Client: The target is the biofilm development protein YmgB/AriR from Morganellaceae.

Target sequence: MIQDSGQEKMLKQIEIETAAFNRIIHSILKVLTEEQRERIYHNLETISLTLVRDMKDDSDNKLYNREQTIREHALRLLSHESNE

Starting antibody Fv, with each chain numbered sequentially: VH: EVKLHQSGAELVNPGASVKISCKAPGYNSSALIIEWVKQRPGHGLEWIGEIKTFIGKTNYNEKFKDKATFTADTSSNTAYMQLSSLTSDDSAVYYCAKLLLVYWGQGTTVTVSS VL: DIELTQSPSSMYASLGERVTITCKASQDIDQYLNWFQQKPGKSPKTLIYHTSNLFDGVPSRFSGSGSGQDYSLIISSLEFEDMGIYYCLQTYTFPYTFGGGTKLELK

The predicted pose of the binder on its target:
């Protein structure tokens, strides 16, 4: 498909920025105490609660399901202890 | 409404064990962190601990570390609490909850016979 | 462990009254405090999370406030359906702990 060169450039940039962001996040996580890490778990849950509370017109649960998927990825990222 | 569904009431003998289930039949990822709570008749609420089901990490209230054991089956989005060496003090309603104890299951009554 | 002391332990109030329930923590809990209502034979129902955030479906007559060690739940105009037992919970540090409860009865 001829339009793939624009999509390919965008995907490559997202991959680079995501990798850089992940390196910064894992470096921060390595210096946190267990208590600080648990505080971040709590804060992520609070963010999810507020977003779910504020949802309107979500009869098919599309917004809720998207939010829970984002929550899961954030919690898994926070829990990754072995990546340096 | 997304609800946590707990297994039914249990009548058990002293010294036995019981295993309570907690399932989120709605959206699977919403049960990622499950809290467990005890309420004895006419008493307040006690936090037993939590499980991060997606990694199996547990945090127990020291008071319950030799009483309760948490496990999870992520394929069925179900968390479990096993209570061991039951005594009359373990007779209570047990709740599971999620999202910082904002969403609660219906409770599971455990009665230890005398 | 962080101790939460609720006051009063029980109270009578009339319809339309403003009701205030307090929760005092034994140390600073930095607003990591939730409020619940429990009716006989029912599971707890969340009213407020993180000190002042009203949960979905909870009537606007409920509000929460506080900081440090001192927190309050306010019912601006009491209704019959508000009878029950109210609990606070801190989620600042493990183990999470609940207040002893406040029983609210119609006068």
């Amino acid at each position: 498909m001829i339009q793939d060169s624009g999509q390919e450039k965008m995907l490559k940039q997202i991959e680079i920025e995501t990798a850089a962001f992940n390196r910064i996040i894992h470096s921060i996580l390595k210096v946190l105490t267990e208590e600080q890490r648990e505080r971040i778990y709590h804060n992520l849950e609070t963010i999810s609660l507020t977003l779910v509370r504020d949802m309107k017109d979500d009869s098919d649960n599309k917004l809720y399901n998207r939010e829970q998927t984002i929550r899961e990825h954030a919690l898994r990222l926070l829990s990754h202890e072995s990546n340096e | 409404e997304v609800k946590l569904h707990q297994s039914g009431a249990e009548l058990v003998n002293p010294g036995a064990s019981v295993k309570i289930s907690c399932k989120a039949p709605g959206y699977n990822s919403s049960a990622l962190i499950i809290e467990w709570v005890k309420q004895r008749p006419g008493h307040g609420l006690e936090w037993i601990g939590e499980i991060k089901t997606f990694i199996g990490k547990t945090n127990y209230n020291e008071k319950f570390k030799d009483k309760a054991t948490f496990t999870a089956d992520t394929s069925s989005n179900t968390a479990y609490m096993q209570l061991s060496s039951l005594t009359s003090d373990d007779s209570a309603v047990y709740y599971c909850a999620k999202l910082l104890l904002v969403y609660w299951g219906q409770g599971t009554t455990v009665t230890v016979s005398s | 462990d962080i101790e939460l002391t609720q006051s009063p332990s029980s109270m009578y109030a009339s319809l339309g009254e403003r009701v205030t329930i307090t929760c005092k923590a034994s140390q600073d809990i930095d607003q990591y405090l939730n409020w619940f209502q429990q009716k006989p034979g029912k599971s707890p129902k969340t009213l407020i999370y993180h000190t002042s955030n009203l949960f979905d479906g909870v009537p606007s007559r409920f509000s929460g406030s506080g900081s440090g060690q001192d927190y309050s739940l306010i019912i601006s105009s009491l209704e019959f359906e508000d009878m029950g037992i109210y609990y606070c919970l801190q989620t600042y540090t493990f183990p999470y702990t609940f207040g002893g409860g406040t029983k609210l009865e119609l006068k």

Consultant: The structures and binding effects, however plausible, are all computed rather than measured.

Client: The first design is heavy K57Y with light Y49S/N53D. What do the original residues do, and what happens?

Consultant: Heavy Lys57 forms salt bridges with the target's Glu34 and Glu38. Light Tyr49 rests against target Thr46 and Leu49 and hydrogen-bonds to Thr50, while light Asn53 grazes target Arg53. The modelled interface deteriorates sharply, and the antibody cannot be placed reliably. Losing both a complementary charge and a large aromatic contact could explain this, though no single substitution can be blamed. The starting design stays.

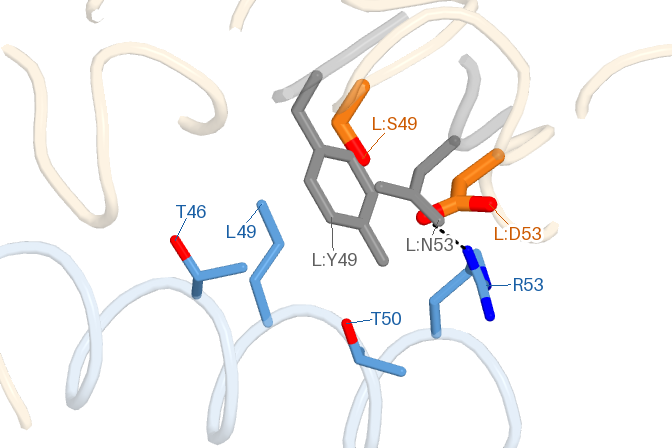
Light Y49S/N53D near target Thr46, Leu49, Thr50 and Arg53, with old side chains gray, new ones orange and target residues blue. In every panel, a dashed line is a polar contact in that particular model; only those that persist from model to model count as bonds in the text.

Client: What about heavy S29G/S30G/F54D?

Consultant: Heavy Ser29 touches target Glu72, and its backbone hydrogen-bonds to Arg71. Heavy Ser30 skims target Tyr64, Gln68 and Arg71, and heavy Phe54 lies against Leu75 and Arg76. The predicted effect is strongly negative, again with no dependable binding position. Adjacent glycines may loosen the loop, and aspartate is probably a poor partner for a leucine. These substitutions are dropped.

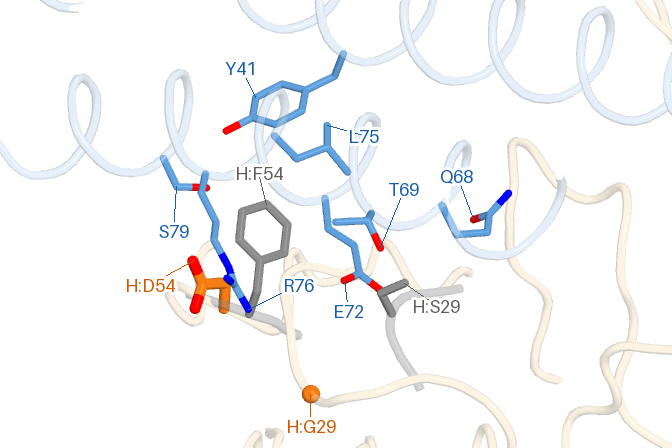
Heavy F54D and S29G, with target residues including Glu72, Leu75 and Arg76.

Client: And heavy S30T alone, at that serine skimming the target's Tyr64, Gln68 and Arg71?

Consultant: The modelled interface improves, making this the best design so far. The threonine itself only brushes target Glu72. Elsewhere, heavy Ile33 meets target Tyr41 and light Thr93 hydrogen-bonds to Glu35, while heavy Val2 and Leu32 give up contacts. The branched side chain may settle the loop differently, but its own contacts do not explain the gain.

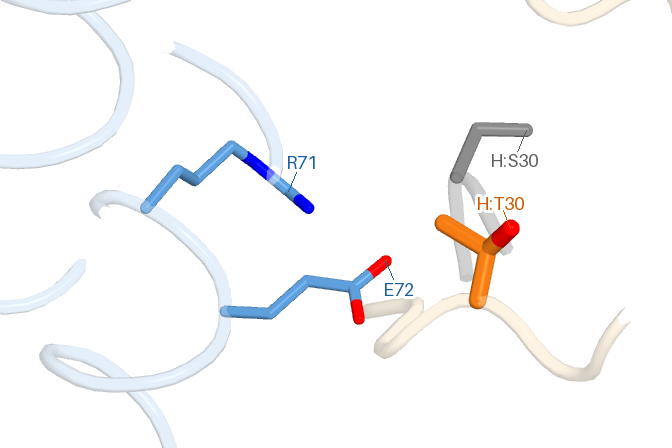
Heavy S30T near target Arg71 and Glu72, with the old binder laid onto the new pose.

Client: Building on that, how does heavy T30A/A31G/L101I fare?

Consultant: Heavy Thr30 has that faint contact with target Glu72, the backbone of heavy Ala31 hydrogen-bonds to target Arg71, and heavy Leu101 has no consistent partner on the target. Here the modelled interface deteriorates badly. None of the new residues holds a contact, and heavy Ile33, heavy Leu99 and light Tyr49 each lose some packing. Altered loop shapes seem a likely cause, since glycine could in principle make the same backbone bond. The design with only heavy S30T stays.

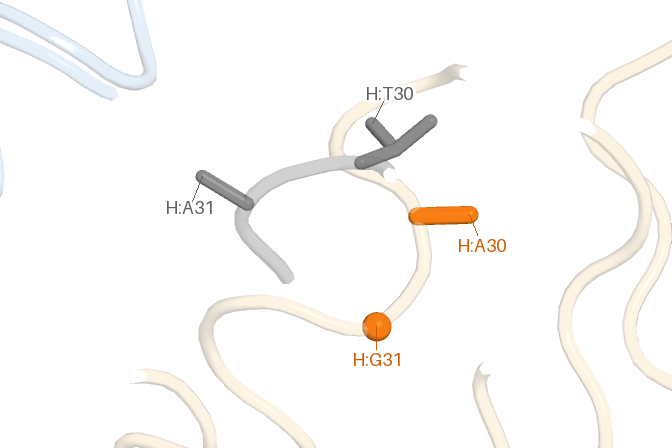
Heavy A31G and T30A, with the old binder laid onto the new pose and no target residue close enough to draw.

Client: What does light F55I do?

Consultant: Light Phe55, in CDR-L2, sits against target Leu49. The predicted effect is negative, so phenylalanine stays. Isoleucine makes no lasting contact, and neighboring light Asp56 loses touch with target Arg53. Heavy Leu99 trades target Glu45 for Leu49. A flat ring may fit this spot better than a branched side chain, even though both are hydrophobic.

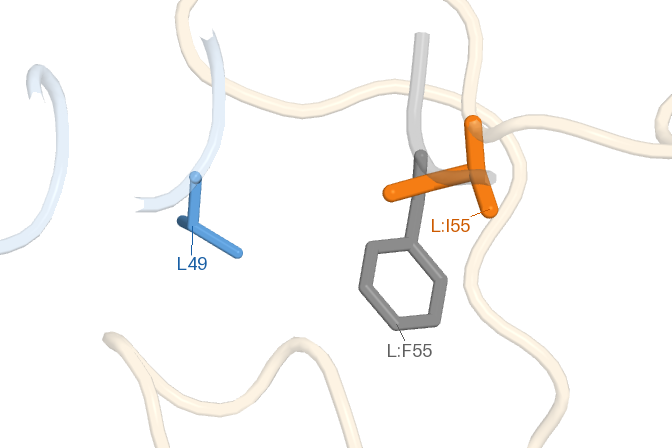
Light F55I beside target Leu49.

Client: How about light Y96H?

Consultant: Light Tyr96, in CDR-L3, both touches and hydrogen-bonds to target His42. With histidine, the modelled interface deteriorates. Both interactions disappear, as does the bond from light Thr93 to target Glu35, and added packing by heavy Tyr27 and Leu99 does not compensate. Histidine can hydrogen-bond too, but is probably too short to reach. Tyrosine is retained.

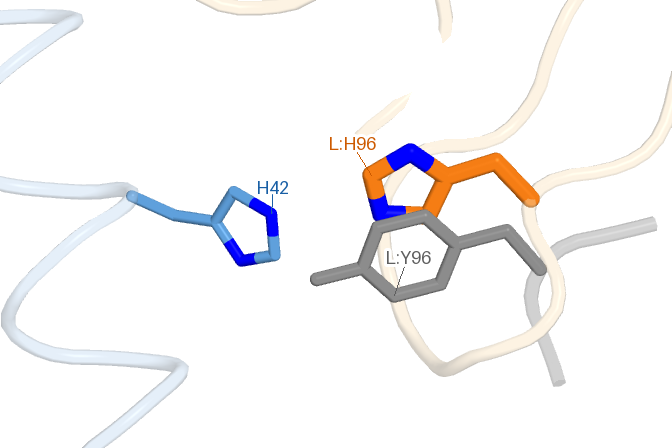
Light Y96H beside target His42.

Client: What happens with heavy L99Q?

Consultant: Heavy Leu99, in CDR-H3, lies against the target's Tyr41, His42 and Glu45. The predicted effect is positive, and this becomes the best design so far. Glutamine hydrogen-bonds to target Glu45 and nestles against Glu45, Leu49 and Arg71. Heavy Leu32 also gains contact with target Glu72 and Leu75, although heavy Ala31, heavy Ile33 and light Thr93 lose interactions. A site flanked by charges plausibly prefers a polar tip on a side chain that can still pack.

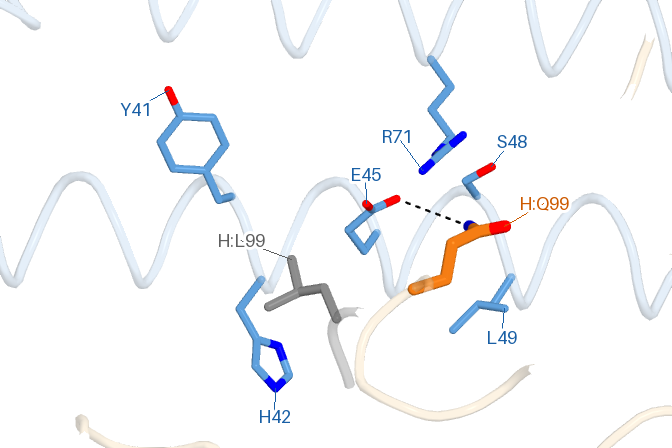
Heavy L99Q among target Tyr41, His42, Glu45, Ser48, Leu49 and Arg71.

Client: With that glutamine in place, what about heavy T30Y?

Consultant: Heavy Thr30 now just grazes target Arg71. The modelled interface is essentially unchanged, so threonine stays. Tyrosine hydrogen-bonds to the backbone of target Asn65, leans on Gln68 and uses its own backbone to bond to Arg71. Those additions may be offset by the cost of fixing a large side chain in place. More contacts do not automatically mean stronger predicted binding.

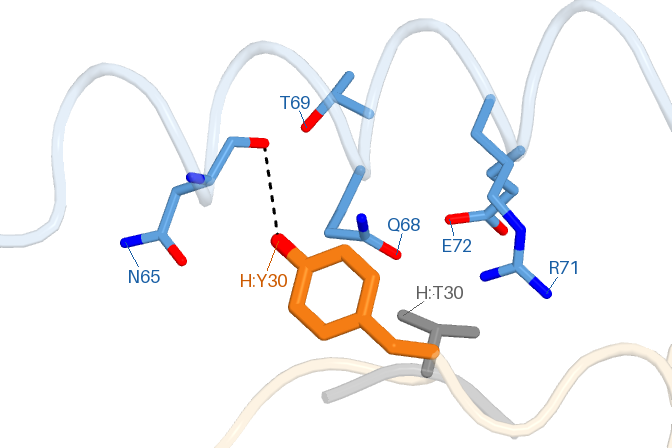
Heavy T30Y, with target residues including Asn65, Gln68 and Arg71.

Client: How does heavy L32W/F54W with light Y32S turn out?

Consultant: Heavy Leu32 touches target Glu72 and Leu75, and heavy Phe54 covers Leu75 and Arg76. Light Tyr32 rests on target His42 and hydrogen-bonds to Asn43. The modelled interface improves, and all three carry forward in the best design so far.

Heavy Trp54 spans target Tyr41, Leu75, Arg76 and Ser79, hydrogen-bonding to the serine. Heavy Trp32 lies against target Arg71, and light Ser32 hydrogen-bonds to Arg39. Heavy Ser29, Thr30 and Ala31 gain hydrogen bonds to target Glu72, Arg76 and Arg71, respectively. Heavy Lys98 no longer sits near the similarly charged Arg71, while heavy Gln99 and light Tyr49 lose some packing. Tryptophan's broad ring and NH group seem well suited to heavy position 54, but this design cannot apportion the credit.

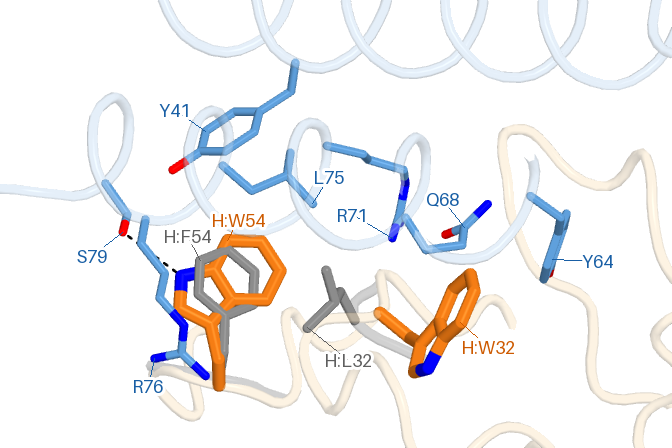
Heavy F54W and L32W, with target residues including Tyr41, Arg71, Leu75, Arg76 and Ser79.

Client: What comes of heavy N28R/W32Q/Q99E?

Consultant: Heavy Asn28 touches target Gln68, and heavy Trp32 touches Arg71. Heavy Gln99 hydrogen-bonds to target Glu45 and contacts Leu49. The predicted effect is neutral, and the design is not adopted. Heavy Arg28 finds no stable partner, and heavy Gln32 hardly reaches target Arg71. Heavy Glu99 packs against target Glu45, Leu49 and Arg71, bringing its negative charge close to Glu45. The nearby arginine may offset that repulsion, though combined substitutions can mask each other.

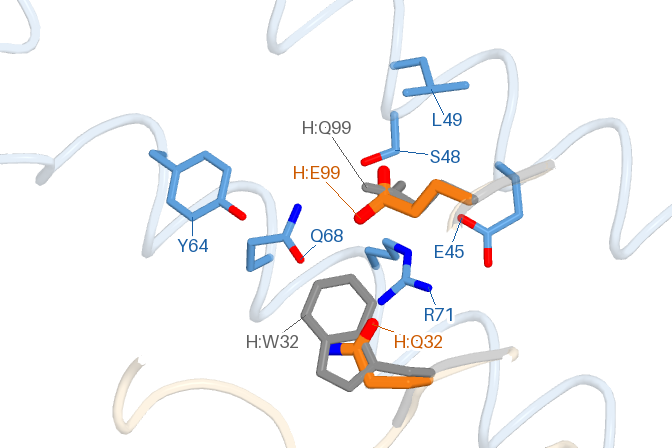
Heavy Q99E and W32Q, with target residues including Glu45, Leu49 and Arg71.

Client: And heavy I55N?

Consultant: Heavy Ile55, in CDR-H2, rests on target Ser79. The modelled interface holds about level, and isoleucine stays. Asparagine only brushes that serine, which suggests that this packing contributes little.

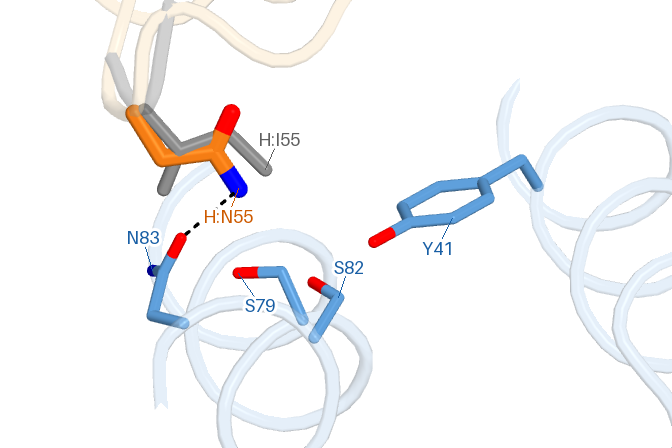
Heavy I55N near target Tyr41, Ser79, Ser82 and Asn83.

Client: What about light F55H?

Consultant: In the best design so far, light Phe55 no longer contacts the target consistently. The predicted effect is negligible, so phenylalanine remains. Histidine makes no regular contact either. It may preserve a useful flat shape that isoleucine lacks, but the surrounding design differs between those comparisons.

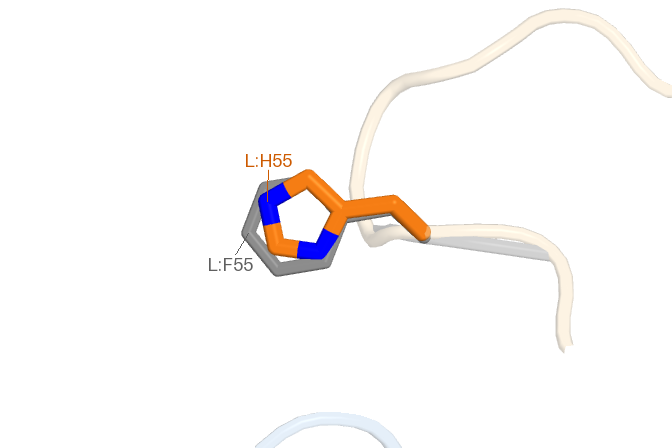
Light F55H, with no target residue close enough to draw.

Client: How does heavy N59Y with light D30K/Y92V do?

Consultant: Heavy Asn59 grazes target Glu38. Light Asp30 forms a salt bridge with target Arg39, while light Tyr92 lies against that arginine and hydrogen-bonds to it through the backbone. There is no appreciable change in the modelled interface, and none of these is kept. Heavy Tyr59 and light Lys30 have no lasting target contacts, and light Val92 scarcely meets Arg39. The contacts do not explain why those losses cost so little.

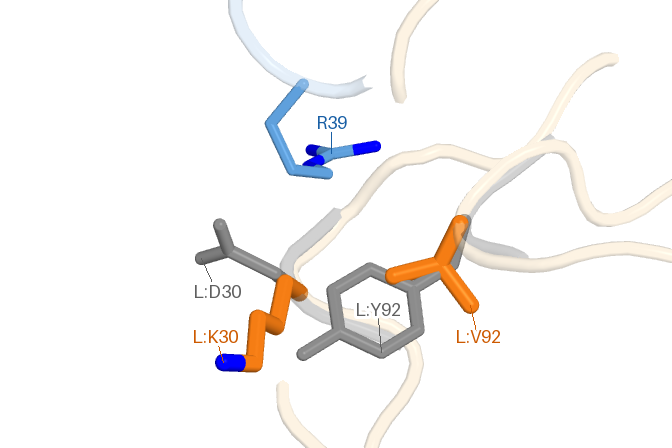
Light Y92V and D30K beside target Arg39.

Client: What does heavy N28L do on its own?

Consultant: It replaces the CDR-H1 asparagine that touches target Gln68. The predicted effect is about nil, so asparagine stays. Leucine leans on target Asn65 instead, apparently exchanging one modest contact for another.

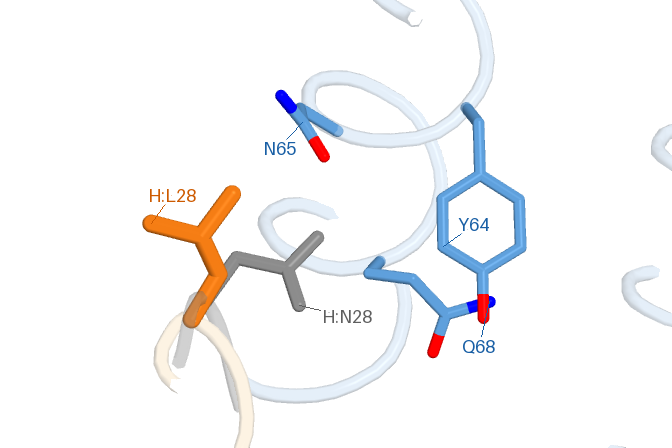
Heavy N28L near target Tyr64, Asn65 and Gln68.

Client: And heavy W32L?

Consultant: This restores the original leucine where heavy Trp32 lies against target Arg71. The modelled interface stays much the same, and tryptophan is kept. Leucine makes only glancing contact with the arginine, so the large ring appears dispensable. The earlier gain therefore probably comes from heavy F54W, light Y32S or both.

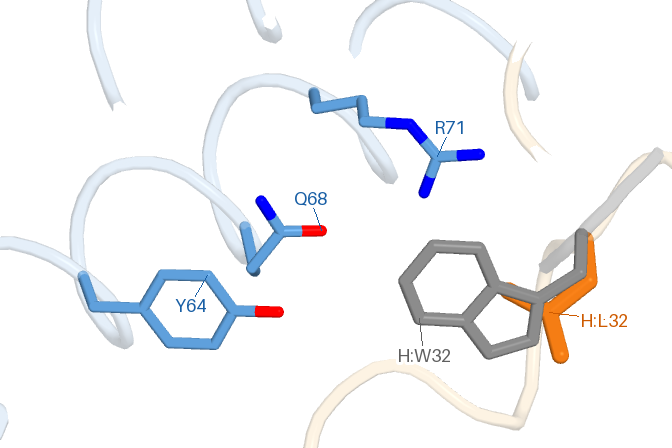
Heavy W32L near target Tyr64, Gln68 and Arg71.

Client: Which design is best overall?

Consultant: The one with heavy S30T/L32W/F54W/L99Q and light Y32S. Its modelled interface is greatly improved over the start and is predicted with confidence.

Final sequence: VH: EVKLHQSGAELVNPGASVKISCKAPGYNSTAWIIEWVKQRPGHGLEWIGEIKTWIGKTNYNEKFKDKATFTADTSSNTAYMQLSSLTSDDSAVYYCAKQLLVYWGQGTTVTVSS VL: DIELTQSPSSMYASLGERVTITCKASQDIDQSLNWFQQKPGKSPKTLIYHTSNLFDGVPSRFSGSGSGQDYSLIISSLEFEDMGIYYCLQTYTFPYTFGGGTKLELK

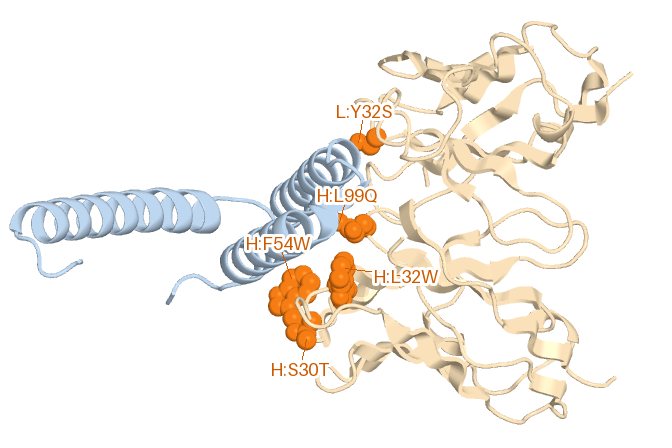
The whole final complex, with the target pale blue, the binder pale orange and side chains that differ from the start as orange spheres.

Client: So what does this target want from a binder?

Consultant: The predictions favor aromatic packing mixed with polar contacts across its helices. Substitutions tested singly support threonine over serine at heavy 30, with tyrosine about as good, and glutamine over leucine at heavy 99, facing target Glu45 and Leu49. They also favor tyrosine at light 96 and a ring at light 55, although neither holds a clear target contact in the final model.

Other preferences rest on combined substitutions and are less certain. They include a large aromatic at heavy 54 over target Tyr41, Leu75, Arg76 and Ser79, and serine at light 32 beside target Arg39. Lysine at heavy 57 complements target Glu34 and Glu38, and tyrosine at light 49 serves target Leu49 and Thr50. Heavy 28, 32 and 55 look tolerant.

The predictions argue against isoleucine at light 55 and histidine at light 96. More tentatively, they discourage glycines at heavy 29 to 31, aspartate at heavy 54, and giving up heavy Lys57 and light Tyr49 together.